# Nanobody mutations at the interface with a Paenibacillaceae HTH cro/C1-type domain-containing protein

Target sequence: MKRVDLAKIKLLRKNKNISLDEMARKVGYESPNGYYYLEIGRGRFPAETLAKVADVLETPIEELFFEDEVTEMAICVLAGKNTPMRQVNKQIER

Starting nanobody (VHH) sequence: QVQLQESGGGLVQAGGSLRLSCAASEHTFSSHAMGWFRQAPGKEREFVAAIIRSGGSTYYADSVKGRFTISRDNAKRTQYLQMSSLKPEDTAVYYCAAFRARKGSGLIQLEIYWGQGTQVTVSS

Predicted complex (target, then binder):
């Protein structure tokens, strides 16, 4: 299962200095509230809207999701390596 | 917004059993895998066990396989770690954890949220 990574979308938007108003216009919303509700999780991103967000953020759309299969892969690495977890809360490299 | 509340730690004799519980929000349970880590004094925090969001697959560190069982009850928004055949080397602070991961720039990015921890002490 895939779920939209709202925190990453917000981070990438802010890193590009794109306001909520500007993002709303770029993805085809008449008001910033429509986009804002999507970004805070009050609604679900329509597929075409998320595709426009990915384009604006210059990020492959698949990188905007949390995925159960990816999560399980990461857990398998943790279990198989028996690795101390000092740095794992950020990344697991392959 | 991820809040994890552990309970059930304590002092137990070697060979004994203990069950840890961790409650979380409905959102956390519906969107995360759940698990446990532990940290003994002077050591790094290490993986103990995890259960995927659907509940179908479980994972264990080699040091606890066959002795510990992880489970989740989505209706109660609680995960459990049943610990059996406890050894003094199992003594540690046990942390509830919630996991999810995404792809990013040729790597896997794992997001982990931690509880405050519960002490388990196994006396010989």
């Amino acid at each position: 299962m895939k779920r939209v990574d709202l925190a990453k979308i917000k981070l990438l938007r802010k890193n590009k200095n794109i306001s909520l108003d500007e993002m709303a216009r770029k993805v085809g919303y008449e008001s910033p509230n429509g986009y804002y509700y999507l970004e805070i999780g009050r609604g679900r991103f329509p597929a075409e809207t998320l595709a426009k967000v990915a384009d604006v953020l210059e990020t492959p759309i698949e990188e905007l999701f949390f995925e159960d299969e990816v999560t399980e892969m990461a857990i398998c690495v943790l279990a198989g390596k028996n690795t101390p977890m000092r740095q794992v809360n950020k990344q697991i490299e392959r | 917004q991820v809040q994890l509340q552990e309970s059930g730690g304590g002092l137990v004799q070697a060979g004994g059993s203990l069950r840890l519980s961790c409650a979380a929000s409905e959102h956390t349970f519906s969107s995360h895998a759940m698990g446990w880590f532990r940290q003994a004094p002077g050591k790094e925090r290490e993986f103990v066990a995890a259960i995927i969001r659907s509940g179908g697959s479980t994972y264990y560190a080699d040091s606890v396989k066959g002795r510990f069982t992880i489970s989740r009850d989505n209706a109660k928004r609680t995960q459990y770690l049943q610990m059996s055949s406890l050894k003094p080397e199992d003594t540690a602070v046990y942390y509830c954890a919630a996991f999810r991961a995404r792809k990013g720039s040729g790597l896997i990015q794992l997001e982990i949220y931690w509880g405050q921890g519960t002490q388990v002490t196994v006396s010989s």

The site on this HTH cro/C1-type protein centred on a loop bearing F66 and E67 and the following helical stretch, D68 to A79, with R3 and D5 nearby. The nanobody's CDR3 lay against the loop and helix, while CDR2 and framework residue F47 met the helix around target E72 and I75. Residues are numbered sequentially along each chain, not by an antibody scheme.

All structures and binding effects are model predictions, and experiments might show something different.

## 1. R100L

R100L greatly reduced predicted binding. In the parent sequence, this CDR3 arginine rested against target F66, whereas the mutant could not be placed reliably. Hydrophobicity alone apparently could not replace arginine's reach or charge, even beside an aromatic ring.

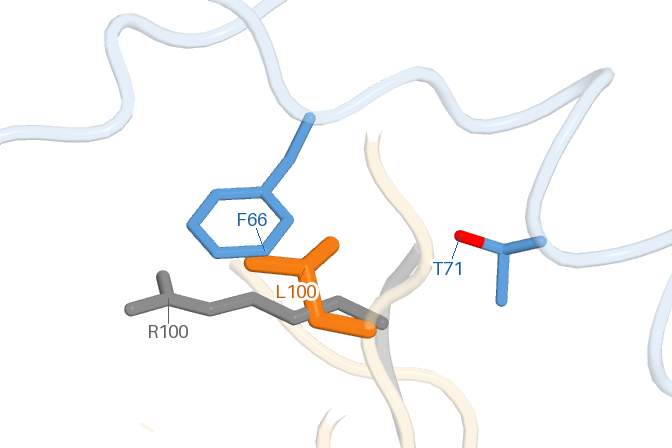
R100L laid onto the parent pose, with the old side chain gray, the new one orange, and target F66 and T71 blue. The close-ups each come from a single predicted structure, whose polar contacts are dashed; the text follows the consensus of the predictions, so the two can differ.

## 2. K103A

Predicted binding was reduced by K103A. The CDR3 lysine had packed against target V70, and the mutant's position was uncertain. Lysine's methylene groups can cover a nonpolar surface that alanine was probably too short to reach.

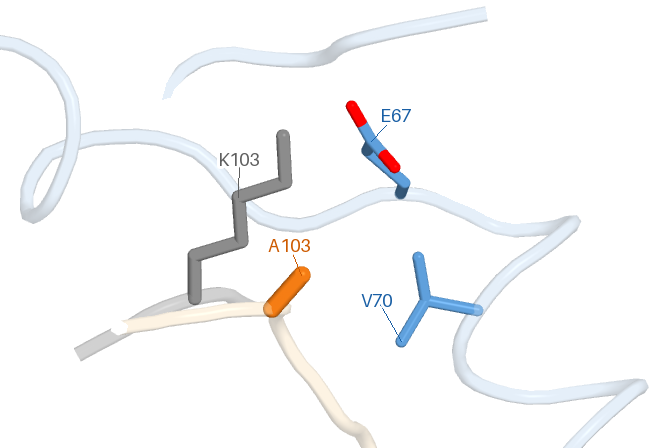
K103A with target E67 and V70.

## 3. I108W

The I108W mutant showed reduced predicted binding. I108 in CDR3 had contacted V70 and M73 on the target helix, but no dependable arrangement emerged with tryptophan. Both side chains are hydrophobic, so the size or shape of the rigid indole was the likelier problem.

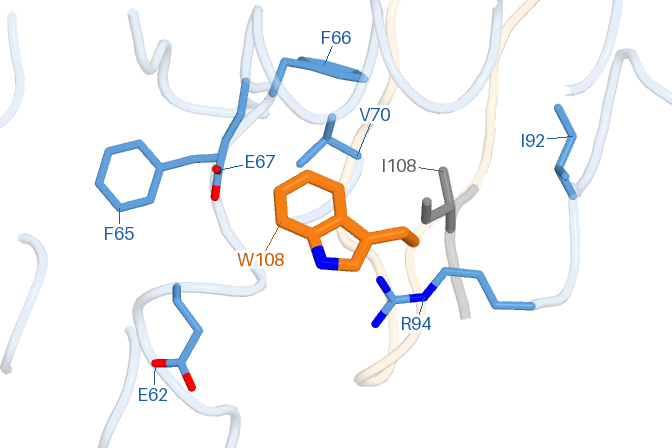
I108W laid onto the parent pose, with target residues including F66, E67 and V70.

## 4. A101T

With A101T, predicted binding was sharply reduced. The backbone of CDR3 residue A101 had hydrogen-bonded to target T71 and to the backbone of E67, and the residue packed against V70 and T71. The mutant gave no reliable complex. Threonine's branch may have prevented the close approach these bonds require.

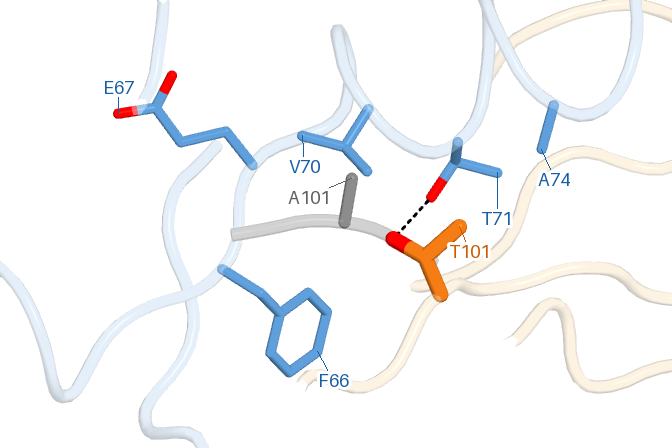
A101T with target F66, E67, V70, T71 and A74.

## 5. L107Y

L107Y reduced predicted binding. The CDR3 leucine had made no consistent target contact, and tyrosine only grazed target R86. Elsewhere, the backbone hydrogen bond between binder A101 and target E67 disappeared. That loss may have outweighed any relief from separating the like charges of binder R102 and target K8.

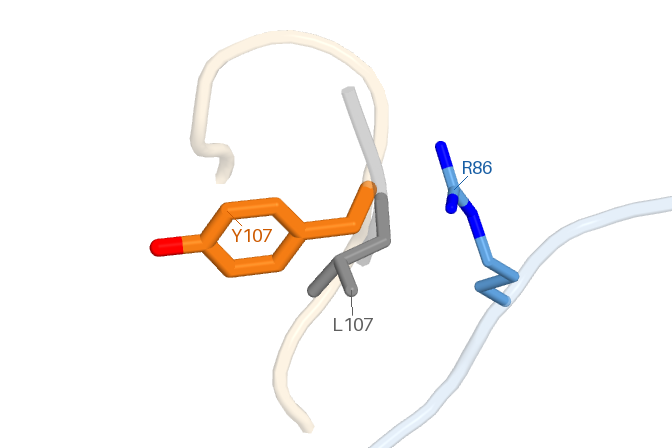
L107Y near target R86, with the parent binder laid onto the new pose.

## 6. A101P

A101P caused a large reduction in predicted binding. No trustworthy pose replaced alanine's contacts with target E67, V70 and T71. Proline adds bulk, restricts the backbone and lacks an amide hydrogen, any of which could disturb a residue held by backbone hydrogen bonds.

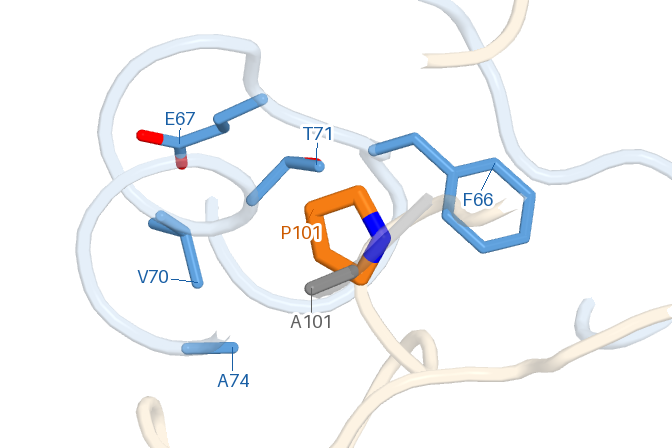
A101P laid onto the parent pose, with target residues including E67, V70 and T71.

## 7. A101Q

Predicted binding was greatly reduced in the A101Q mutant. Where alanine had fitted against target V70 and T71, glutamine left the placement unresolved. Its flexibility and polar amide did not compensate, suggesting that space was limiting.

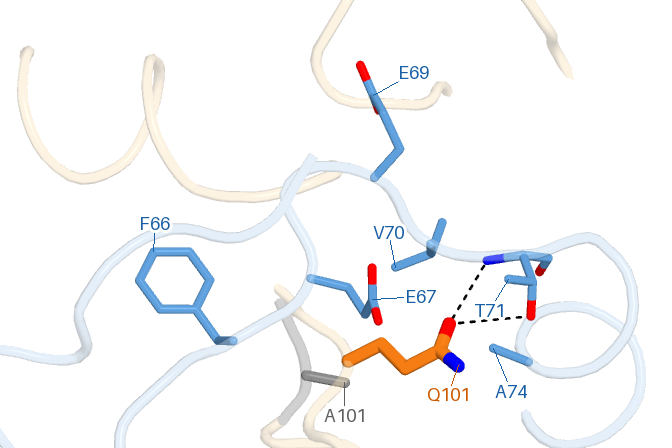
A101Q with target F66, E67, E69, V70, T71 and A74.

## 8. I52G

I52G improved predicted binding and was carried forward. The CDR2 isoleucine had packed against target E72, which glycine scarcely reached. Neighbouring binder R53, however, added packing against its salt-bridge partner, target D68. Removing a bulky nonpolar group beside an acidic residue, or freeing the backbone, may have let CDR2 settle more favorably.

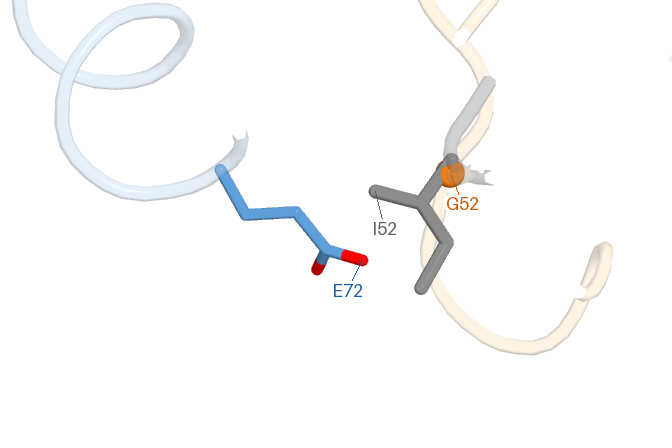
I52G with target E72.

## 9. Y59R

Relative to the new parent sequence, Y59R strongly reduced predicted binding. The CDR2 tyrosine had hydrogen-bonded to target E72 while lying against E72, I75 and C76. Arginine could in principle pair with E72, but no credible pose resulted. This patch appeared to favor a ring with a hydroxyl over simple charge complementarity.

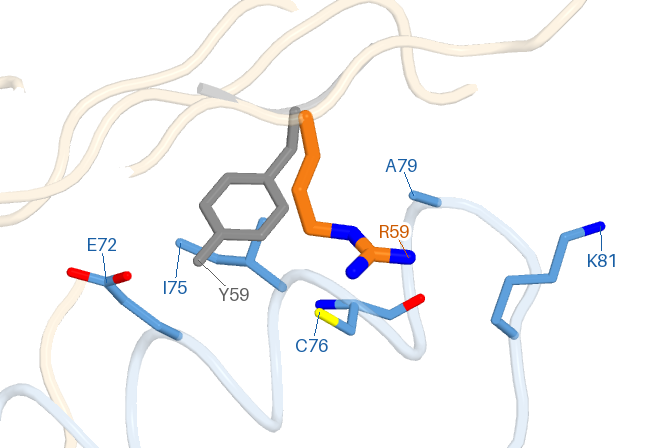
Y59R laid onto the parent pose, with target residues including E72, I75 and C76.

## 10. R53N

The R53N mutation reduced predicted binding. Arginine in CDR2 had formed a salt bridge with target D68 and packed against M1 and D68. Asparagine offered only a hydrogen bond to D68, probably a poor exchange for the lost charge and contact area.

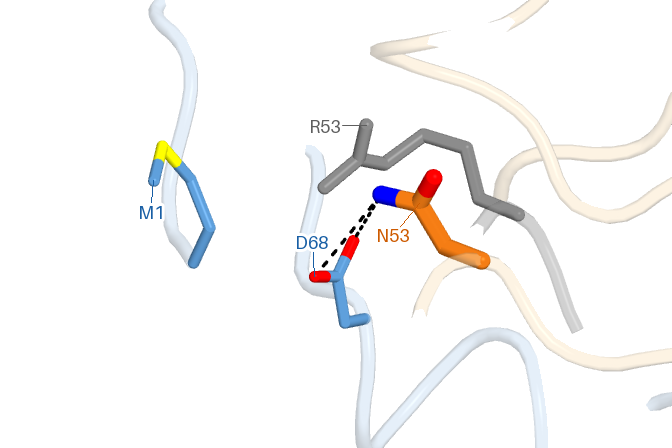
R53N with target M1 and D68.

## 11. S105G

S105G left predicted binding essentially unchanged and was not retained. Both residues at this CDR3 position hydrogen-bonded to target E63 through the backbone, which likely made the serine side chain dispensable.

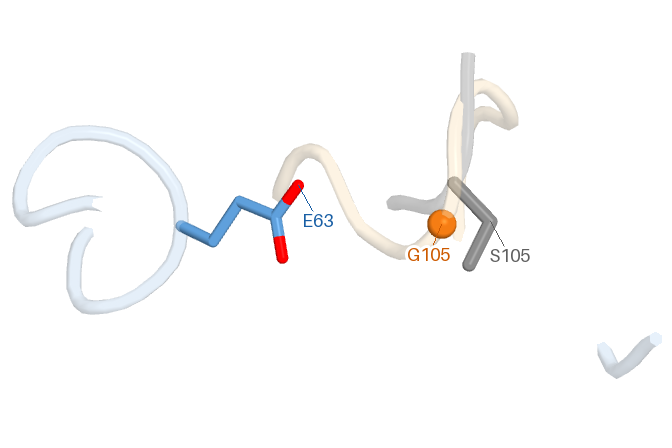
S105G with target E63.

## 12. A101L

Predicted binding was much reduced by A101L. Alanine's contacts with target E67, V70 and T71 gave way to an ill-defined complex. Leucine is nonpolar, so polarity alone was unlikely to explain the threonine and glutamine results.

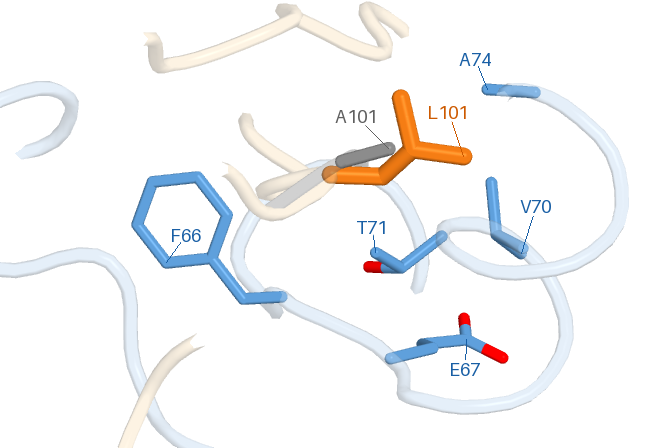
A101L laid onto the parent pose, with target residues including V70, T71 and A74.

## 13. A101I

A101I greatly reduced predicted binding. The mutant had no well-supported placement. Like threonine, isoleucine branches next to the backbone, where it could crowd the hydrogen bonds that alanine made with target E67 and T71.

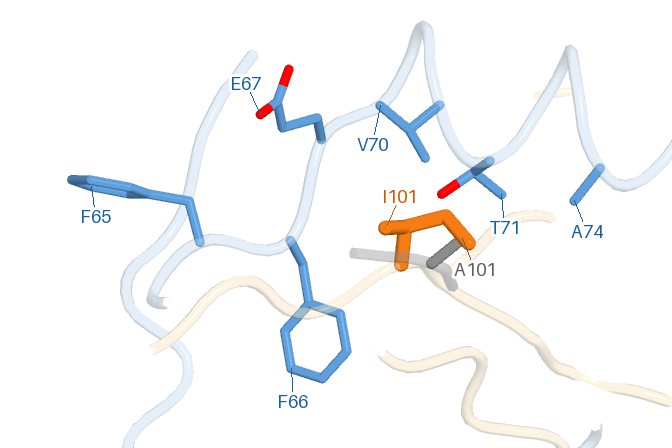
A101I laid onto the parent pose, with target residues including F66, E67 and T71.

## 14. A101M

A large reduction in predicted binding followed A101M. Even this flexible, unbranched side chain yielded no reliable counterpart to alanine's fit against target V70 and T71. Every replacement tested here was larger than alanine, making crowding the simplest shared explanation.

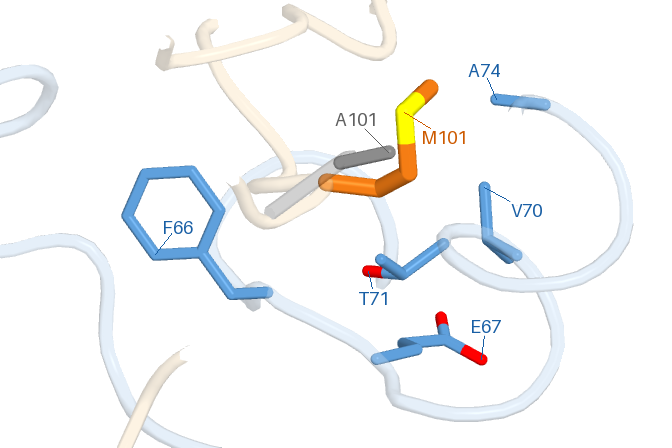
A101M laid onto the parent pose, with target residues including E67, V70 and T71.

## 15. H32S

Predicted binding was improved by H32S, which joined I52G in the parent sequence. Neither residue at this CDR1 position touched the target consistently, but the pose shifted. Binder R100 gained packing and a salt bridge with target D5, while R102 lost its bridge to D5. Binder S31 exchanged packing against target R3 for a backbone hydrogen bond, and R53 lost contact with target M1. The benefit was presumably indirect, with the smaller residue allowing the nanobody to reseat.

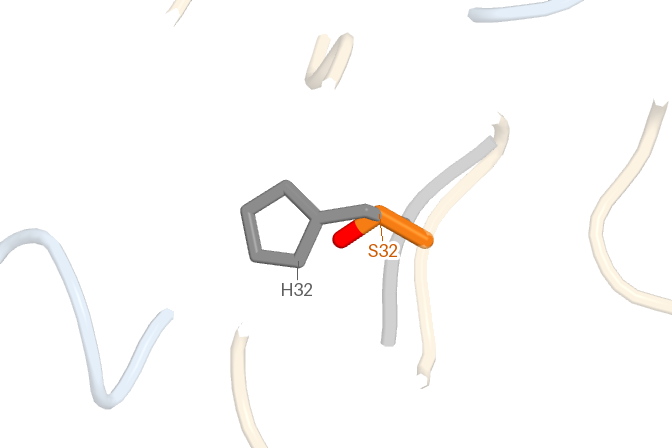
H32S with the parent binder laid onto the new pose and no target residue close enough to draw.

## 16. F29L

F29L improved predicted binding over I52G+H32S and was kept. Both side chains at this CDR1 position packed against target A7. New packing appeared between binder V2 and target K10, T28 and target I40, and S32 and target F66. Binder R102 lost a salt bridge with target E63, and E111 lost packing against target K8. The smaller leucine may have brought CDR1 and the N-terminus closer to the target while preserving the nonpolar contact.

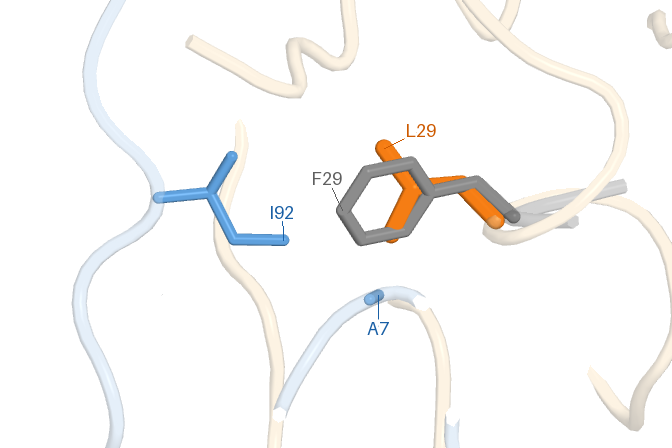
F29L with target A7 and I92.

## Final design and target preferences

The best design was I52G+H32S+F29L, with greatly improved predicted binding over the start and a confidently modelled interface.

Final sequence: QVQLQESGGGLVQAGGSLRLSCAASEHTLSSSAMGWFRQAPGKEREFVAAIGRSGGSTYYADSVKGRFTISRDNAKRTQYLQMSSLKPEDTAVYYCAAFRARKGSGLIQLEIYWGQGTQVTVSS

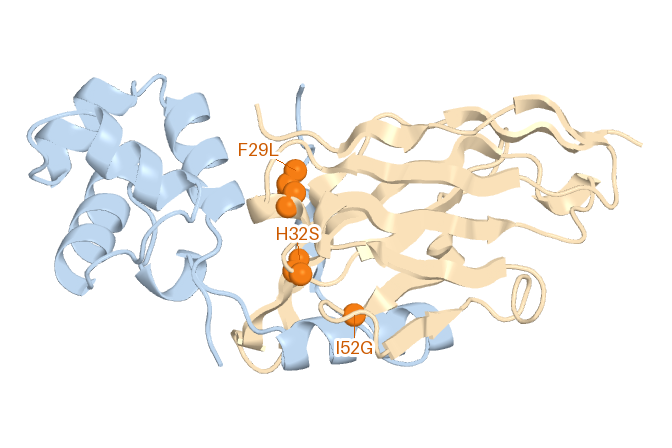
The final complex, with the target pale blue, the binder pale orange, and the changes I52G+H32S+F29L as orange spheres.

The predictions favored alanine at binder position 101, its backbone hydrogen-bonded to target E67 and T71, and tyrosine at 59 against target E72, I75 and C76. They also favored long basic side chains: R100 at target F66 and D5, R53 at target D68, and K103 along target V70. Binder F47, I108 and L110 covered the helix's nonpolar surface, although only I108 was varied.

Around this core, the models preferred smaller residues at binder positions 29, 32 and 52, apparently because they let other residues make contact. They argued against enlarging A101, replacing Y59 with arginine, exchanging R53, R100 or K103 for shorter neutral residues, and placing bulky aromatics at 107 or 108.